The target is a DUF2564 domain-containing protein from Paenibacillus.

Target sequence: MSRKDSSMNEQTPLTQAQNSIDKLRHAVSQALSHPTDQSVEQAHTALERAQNAVDTAVLNETGANQQPVEFAQELLGEEMSRLNKLSAD

Starting nanobody, numbered sequentially along its chain: QVQLQESGGGLVQPGGSLRLSCAASGRPISYFNMGWFRQAPGKGREFVASINPVTRRLDYTDSVKGRFTISRDNAKNTMYLQMNNLKPEDTATYYCARSVEPDSGIRPEEYDHWGQGTQVTVSS

This is the structural model for those sequences.
């Protein structure tokens, strides 16, 4: 178990966005597999958190991270579409 | 289930201003690609402006750039179109629209819900 200050524990805005998208993907997949009020609510909460993390990554983007940030936005959009289709009605 | 209601249309003189509102019921508009379209008599629906729910990018058709501003108020679940320096060619019925696909573009068939429309008339 590495120390908290290792490079893998650095919580950059981009890393936080990527982690939040991973959590969102799992929450959306769970809601699609087992649609309950709770699983759908958890997916929407995860979507809100992921959007906020991606927004922060965009605000802190310096040019060097432009392509990974744009990819994170693309992944967020894919999960948003998946969840929207479950909740469209 | 989902309803979009436009308001704020009217008759104005050239150079005037109007602010259109699109009040949405149901799910937060922040989850959807939201757009404004307009339709003049005898023509198809034309893209005016949109706001992307993921990137927050604002897109405008060329003829309205610099004159129209799309915005939204998530707390009120309402989208707006501020229209300044209005011209007779802006005369149309204006519609707000929603798409479940965040990457929806300028084609009306990509949008899945529409309001009833509000008339904007710019009289010379």
């Amino acid at each position: 178990m590495s120390r908290k200050d290792s490079s893998m524990n650095e919580q950059t805005p981009l890393t936080q966005a990527q982690n939040s998208i991973d959590k969102l993907r799992h929450a959306v997949s769970q809601a699609l597999s087992h649609p309950t009020d709770q699983s759908v609510e958890q997916a929407h909460t995860a979507l809100e958190r992921a959007q906020n993390a991606v927004d922060t990554a965009v605000l802190n983007e310096t040019g060097a991270n432009q392509q990974p940030v744009e990819f994170a936005q693309e992944l967020l959009g894919e999960e948003m579409s998946r969840l929207n289709k479950l909740s469209a009605d | 289930q989902v309803q979009l209601q436009e308001s704020g249309g009217g008759l104005v003189q050239p150079g005037g201003s109007l602010r259109l509102s699109c009040a949405a019921s149901g799910r937060p508009i922040s989850y959807f690609n939201m757009g404004w379209f307009r339709q003049a008599p005898g023509k198809g629906r034309e893209f005016v402006a949109s706001i992307n729910p993921v990137t927050r990018r604002l897109d405008y058709t060329d003829s309205v750039k610099g004159r129209f501003t799309i915005s939204r108020d998530n707390a009120k679940n309402t989208m707006y179109l501020q229209m300044n320096n209005l011209k007779p060619e802006d005369t149309a019925t204006y519609y707000c629209a929603r798409s479940v696909e965040p990457d929806s573009g300028i084609r009306p068939e990509e949008y899945d819900h529409w309001g009833q429309g509000t008339q904007v008339t710019v009289s010379s």

All structures and binding effects described here are computed, not measured.

## Mutant 1: Y31D and R56W

The complex formed with Y31D and R56W is likely far looser than with the parent, here the starting nanobody. In the parent, Y31 of CDR1 rests against target H44 and L47, while R56 of CDR2 lies against target Q51 and forms a salt bridge with D55. The mutant cannot be placed reliably. Aspartate plausibly suits the nonpolar L47 poorly, and tryptophan cannot replace arginine's charge.

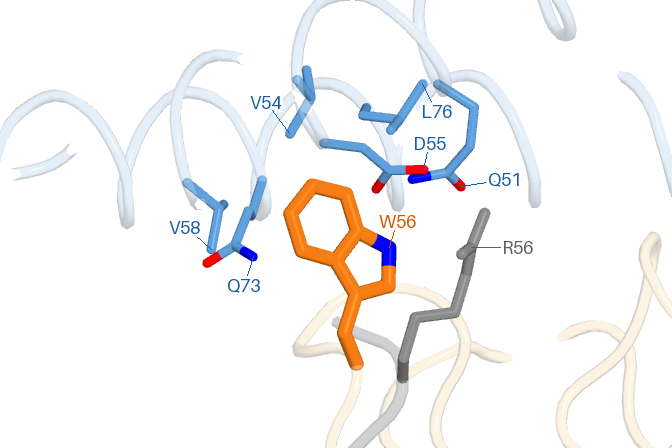
R56W is overlaid on the parent's pose near target Q51 and D55, with the old side chain gray, the new one orange and target residues blue. Only one of the repeated predictions is pictured each time, with dashes for its possible hydrogen bonds; only those that persist from model to model count as bonds in the text.

## Mutant 2: V54I and R56Q

In short, the prediction for V54I with R56Q is much worse. The parent's V54 nestles among target Q73, L76 and M80, with a backbone hydrogen bond to Q51. Isoleucine may crowd this site, and glutamine at binder position 56 cannot form the salt bridge to target D55. Without a dependable model of the mutant complex, both explanations remain tentative.

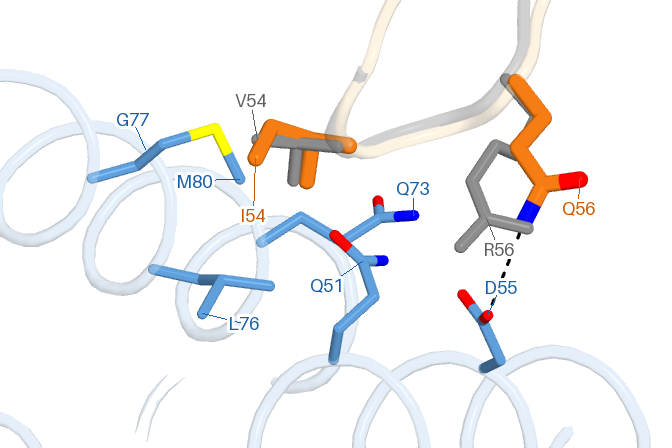
V54I and R56Q are shown with target Q51, D55, L76 and M80.

## Mutant 3: R56M and E101Y

Relative to the parent, R56M with E101Y is predicted to strongly disfavor complex formation. E101, in the parent's CDR3, hydrogen-bonds to target S81 and pairs with K85. Both substitutions replace a salt-bridging side chain with a neutral one, and no clear binding arrangement emerges. It does not follow that the two bridges matter equally.

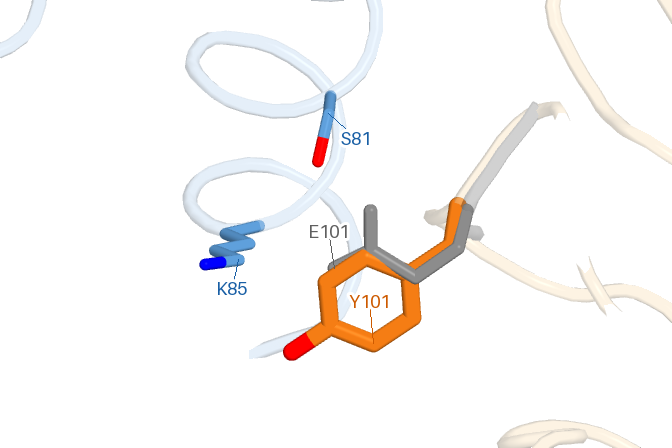
E101Y is shown beside target S81 and K85.

## Mutant 4: P53I and E101Q

In the mutant carrying P53I and E101Q, predicted binding is far weaker than in the parent. Binder P53 sits against target M80, and its ring restricts the CDR2 backbone. Isoleucine is also nonpolar but lacks that constraint. Glutamine at position 101 drops the charge while retaining the ability to hydrogen-bond. The new contacts are uncertain, and the two effects cannot be separated.

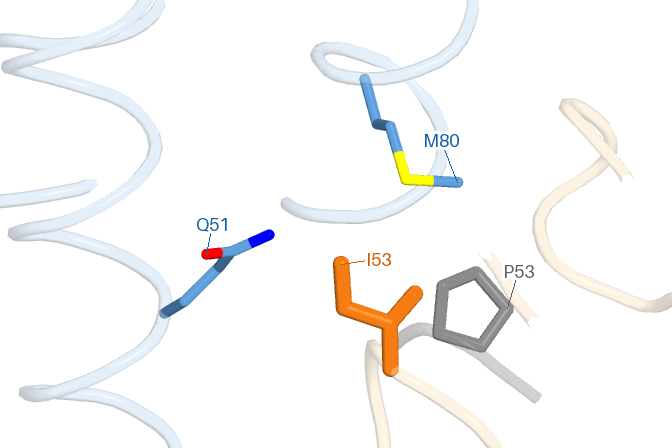
P53I is shown with target Q51 and M80.

## Mutant 5: R27Y and V54I

Swap in R27Y and V54I, and the nanobody is expected to become a much weaker binder. The parent's R27 lies against target S87 and hydrogen-bonds to its backbone; the mutant has no convincing placement. V54I has now fared badly with two different partners, which suggests, without proving, that room beside target L76 and M80 is limited.

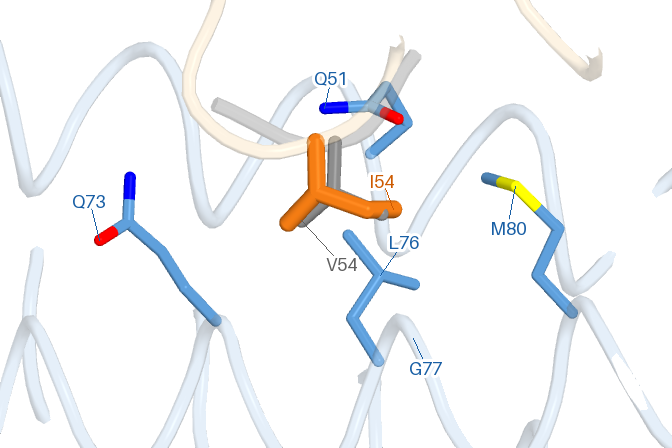
V54I is shown among target Q73, L76 and M80.

## Mutant 6: P53A and V100D

With P53A and V100D in place, computed binding is far weaker than for the parent. Binder V100 normally leans on target N84 and K85. An aspartate near lysine might look attractive, but partly burying its charge could cost more than it returns. Alanine at position 53 also offers less surface to target M80. No reliable structure is available to test either idea.

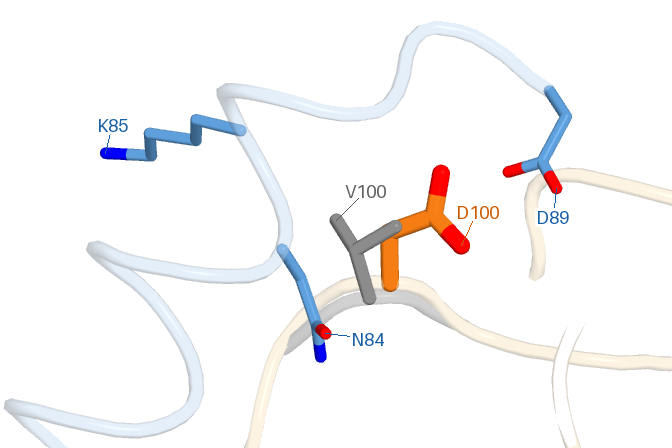
V100D is shown with target N84, K85 and D89.

## Mutant 7: T55K and R56K

The complex formed with T55K and R56K is likely looser than with the parent. Binder position 55 only grazes target Q73, before and after. K56 keeps the salt bridge to target D55 but loses arginine's packing against Q51. Unlike the mutants with a neutral residue at position 56, this one retains a defined pose, suggesting that positive charge helps there.

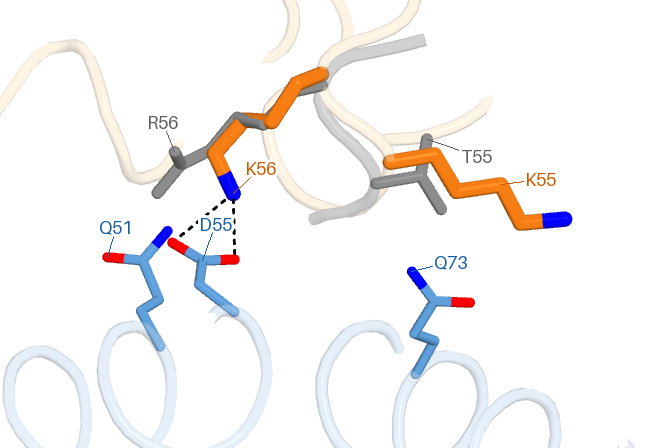
T55K and R56K are shown with target Q51, D55 and Q73.

## Mutant 8: N52D and P53A

In a word, the prediction for N52D with P53A is worse. Binder position 52 makes no consistent target contact as either residue. A53 merely brushes target Q51 and M80, so proline's packing against M80 is largely lost. In CDR3, the hydrogen bond from E101 to target S81 gives way to a backbone bond from V100, hinting that changes in one loop can shift another.

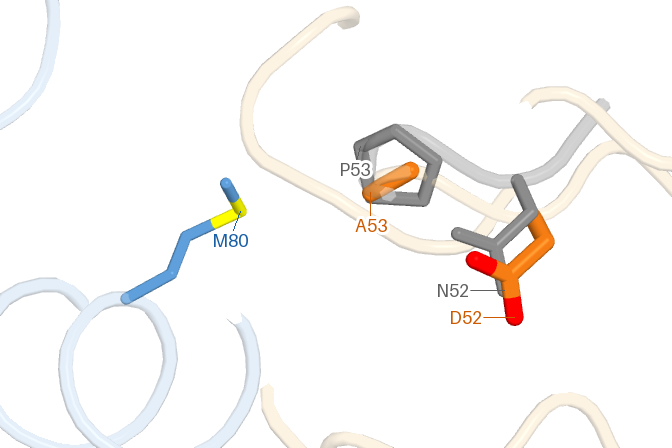
N52D and P53A are shown with target M80.

## Mutant 9: Y31L and E101T

Relative to the parent, Y31L with E101T is predicted to disfavor complex formation. Binder L31 preserves the backbone hydrogen bond to target N84 but loses tyrosine's contacts with H44 and L47, perhaps because it is shorter. T101 no longer engages target S81 or K85. Either loss could contribute, and the starting nanobody remains the parent.

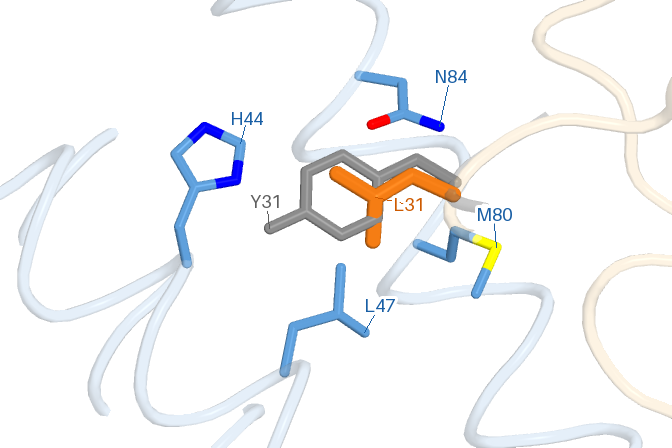
Y31L is shown with target H44, L47, M80 and N84.

## Mutant 10: E101D and P102V

In the mutant carrying E101D and P102V, predicted binding is stronger than in the parent. Binder P102 rests only on target G77, whereas V102 covers G77 and M80 and adds a backbone hydrogen bond to S81. Valine has the backbone NH that proline lacks, which may enable this bond.

Meanwhile, the shorter D101 loses the salt bridge to target K85 and scarcely reaches S81, so that bridge is dispensable in this setting. The contacts point to position 102 as the source of the gain, although neither substitution is tested alone. Both are carried into the new parent.

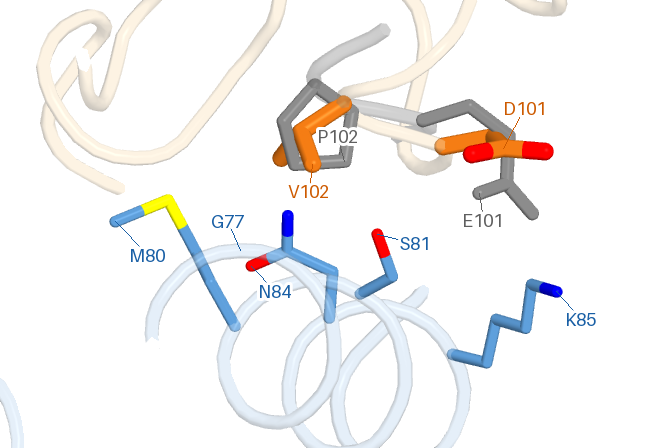
E101D and P102V are shown with target G77, M80, S81 and K85.

## Mutant 11: Y31L and P53I

Swap in Y31L and P53I, and the nanobody is expected to bind far more weakly than its new parent. In that parent, Y31 still contacts target H44 and L47, and P53 contacts target M80. The mutant cannot be positioned with confidence. Both substitutions have appeared in unfavorable pairs before, and the revised CDR3 does not rescue their combination.

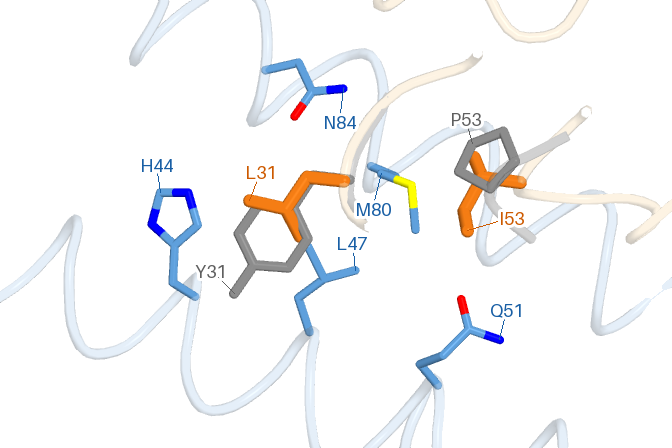
Y31L and P53I are overlaid on the parent's pose near target H44, L47 and M80.

## Mutant 12: F32Y and V54T

With F32Y and V54T in place, computed binding is much weaker than for the parent. Either aromatic ring at binder position 32 lies against target N84. T54 still meets target L76 and M80 but loses the Q73 contact and the backbone hydrogen bond to Q51. Threonine resembles valine in shape, so its polarity may be the difficulty, though tyrosine's added hydroxyl could also carry a cost.

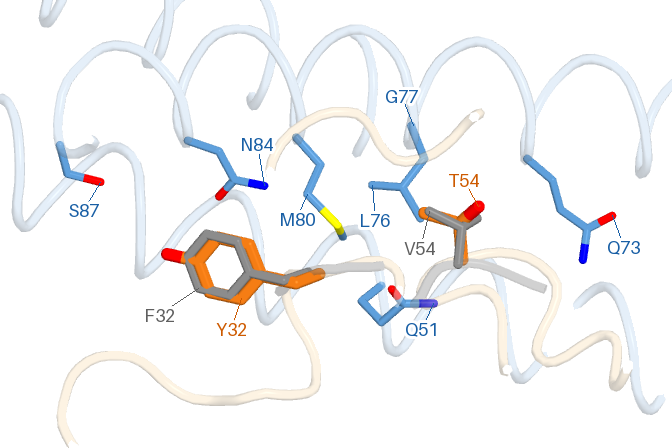
F32Y and V54T are shown with target Q51, Q73, L76, M80 and N84.

## Mutant 13: R27T and T55L

The complex formed with R27T and T55L is likely far looser than with the parent. There, R27 hydrogen-bonds to target S87, and T55 just skims target Q73. The mutant yields no trustworthy pose. Threonine at position 27 may offer too little reach or packing surface, while the sparse contacts at position 55 explain little.

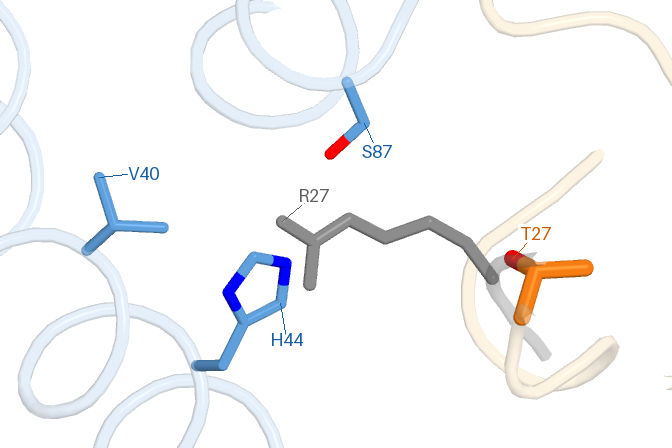
R27T is shown with target V40, H44 and S87.

## Mutant 14: R27S and T55P

Put briefly, the prediction for R27S with T55P is much worse. Serine may be too small to engage target S87 as the parent's R27 does. Proline at binder position 55 could distort the loop that presents V54 and R56, even though T55 itself hardly meets the target. These are inferences, since the mutant's placement is unresolved.

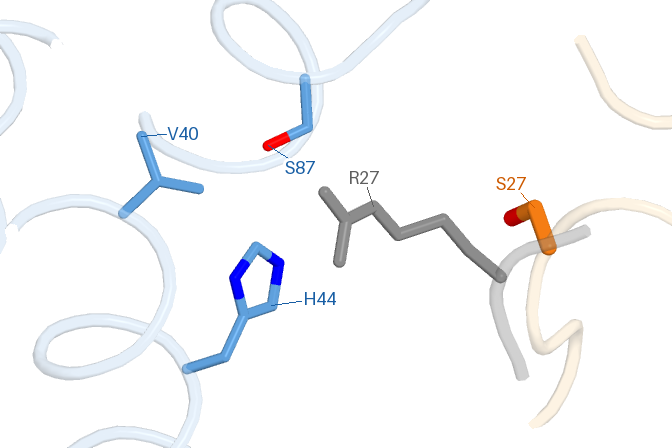
R27S is overlaid on the parent's pose with target V40, H44 and S87.

## Mutant 15: F32L and D101Q

Relative to the parent, F32L with D101Q is predicted to favor complex formation. Binder L32 maintains the contact with target N84 using a smaller side chain. Where D101 only brushes target S81, the longer Q101 hydrogen-bonds to K85. Elsewhere, binder R27 gains a hydrogen bond to the backbone of target N84, and binder Y31 trades contact with target H44 for M80.

The benefit may therefore be spread across two loops, and both substitutions join the parent. Q101 also occurs in mutant 4, a reminder that an unfavorable pair does not rule out each of its members.

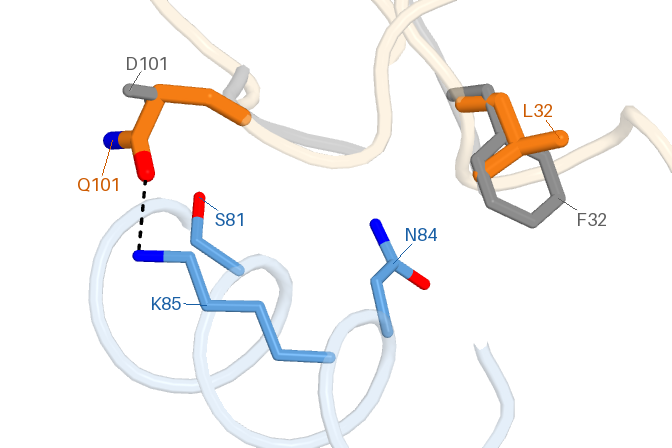
F32L and D101Q are shown with target S81, N84 and K85.

## Mutant 16: T55W and V102A

In the mutant carrying T55W and V102A, predicted binding is far weaker than in the parent. Binder V102 now spans target G77, M80 and S81. Alanine could keep the backbone hydrogen bond to S81 but would supply less packing surface. Tryptophan adds considerable bulk where T55 only grazes target Q73. No credible pose emerges to distinguish these effects.

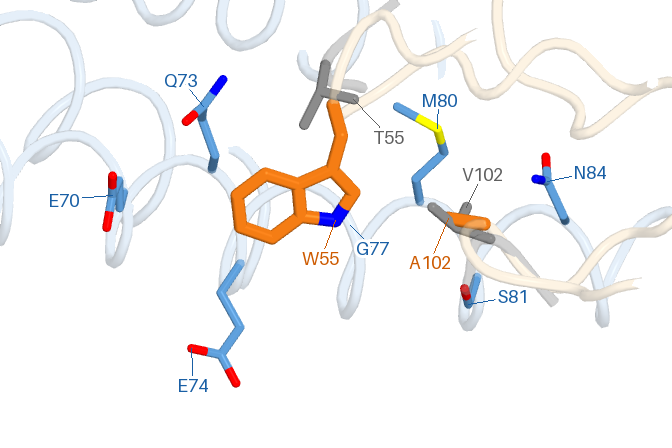
T55W and V102A are shown with target Q73, G77, M80 and S81.

## Mutant 17: V54A and V100S

Swap in V54A and V100S, and the nanobody is expected to bind much more weakly. The parent's V54 fits against target Q73, L76 and M80, while its V100 rests on target N84 and K85 and makes a backbone hydrogen bond to N84. Both substitutions remove nonpolar surface, a plausible reason why the mutant finds no well-defined position.

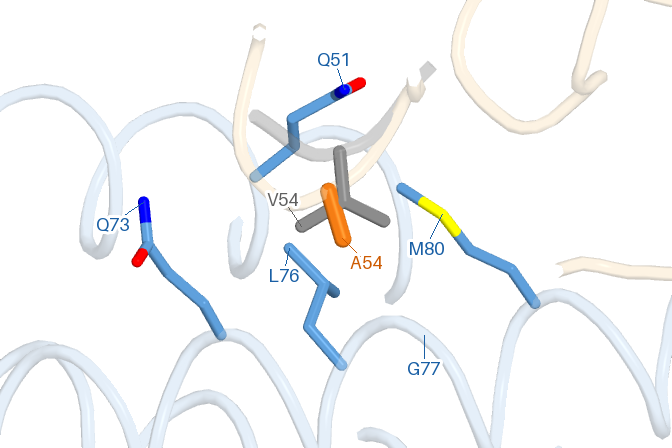
V54A is shown with target Q73, L76 and M80.

## Mutant 18: R27I and Y31M

With R27I and Y31M in place, computed binding is about the same as for the parent. Binder I27 gives up arginine's hydrogen bonds to target N84 and settles against S87. The flexible M31 keeps tyrosine's contacts and adds packing against target H44 and N84, while binder V100 loses touch with target K85. Gains and losses may cancel, and neither substitution is carried forward.

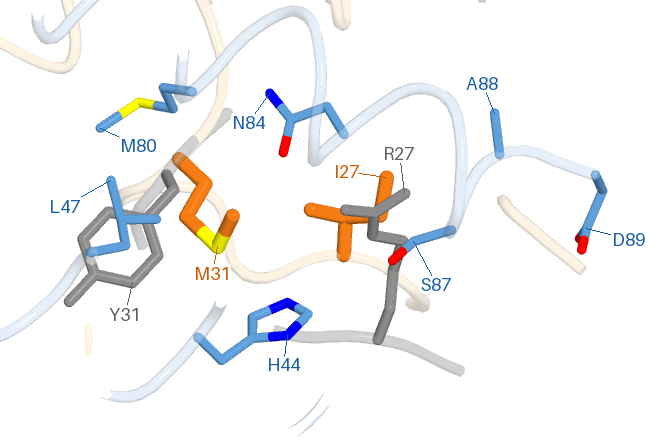
R27I and Y31M are shown with target H44, L47, M80, N84 and S87.

## The resulting design

The best design is mutant 15, which differs from the start by F32L, E101Q and P102V. It is predicted to bind far better than the starting nanobody, with moderate confidence in the modelled interface.

Final sequence: QVQLQESGGGLVQPGGSLRLSCAASGRPISYLNMGWFRQAPGKGREFVASINPVTRRLDYTDSVKGRFTISRDNAKNTMYLQMNNLKPEDTATYYCARSVQVDSGIRPEEYDHWGQGTQVTVSS

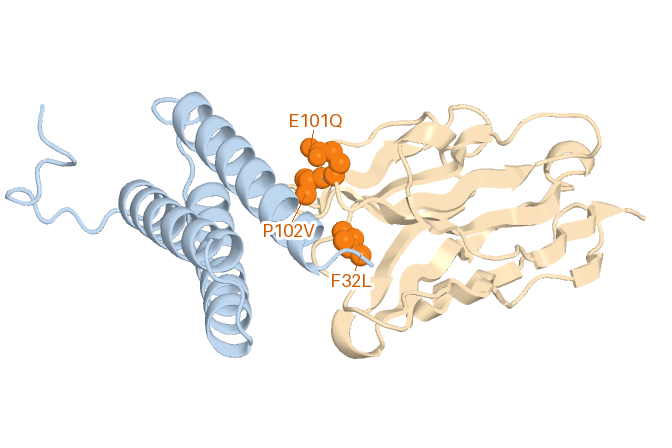
The final complex is shown with the target pale blue, the binder pale orange and the side chains that differ from the start as orange spheres.

## What the target asks of a binder

The predictions favor close packing on the target's helical surface around M80, supported by hydrogen bonds to Q51, S81, N84 and K85. Because all substitutions come in pairs, preferences at single positions are inferred.

In the binder's CDR2, they favor proline at 53, a compact nonpolar valine at 54, and arginine at 56 to pair with target D55. In CDR3, they favor valines at 100 and 102, each combining packing with a backbone hydrogen bond. Position 101 needs no negative charge, since glutamine can reach target K85. In CDR1, leucine suits position 32, and position 31 appears to need a side chain that reaches target L47. R27 with Y31 and I27 with M31 serve about equally well.

The predictions argue against removing the charge at binder position 56, changing the size or polarity of V54, replacing P53, making V100 polar or trimming V102. Small polar residues at 27 and replacements of T55 also warrant caution, as they appear only in mutants predicted to bind more weakly.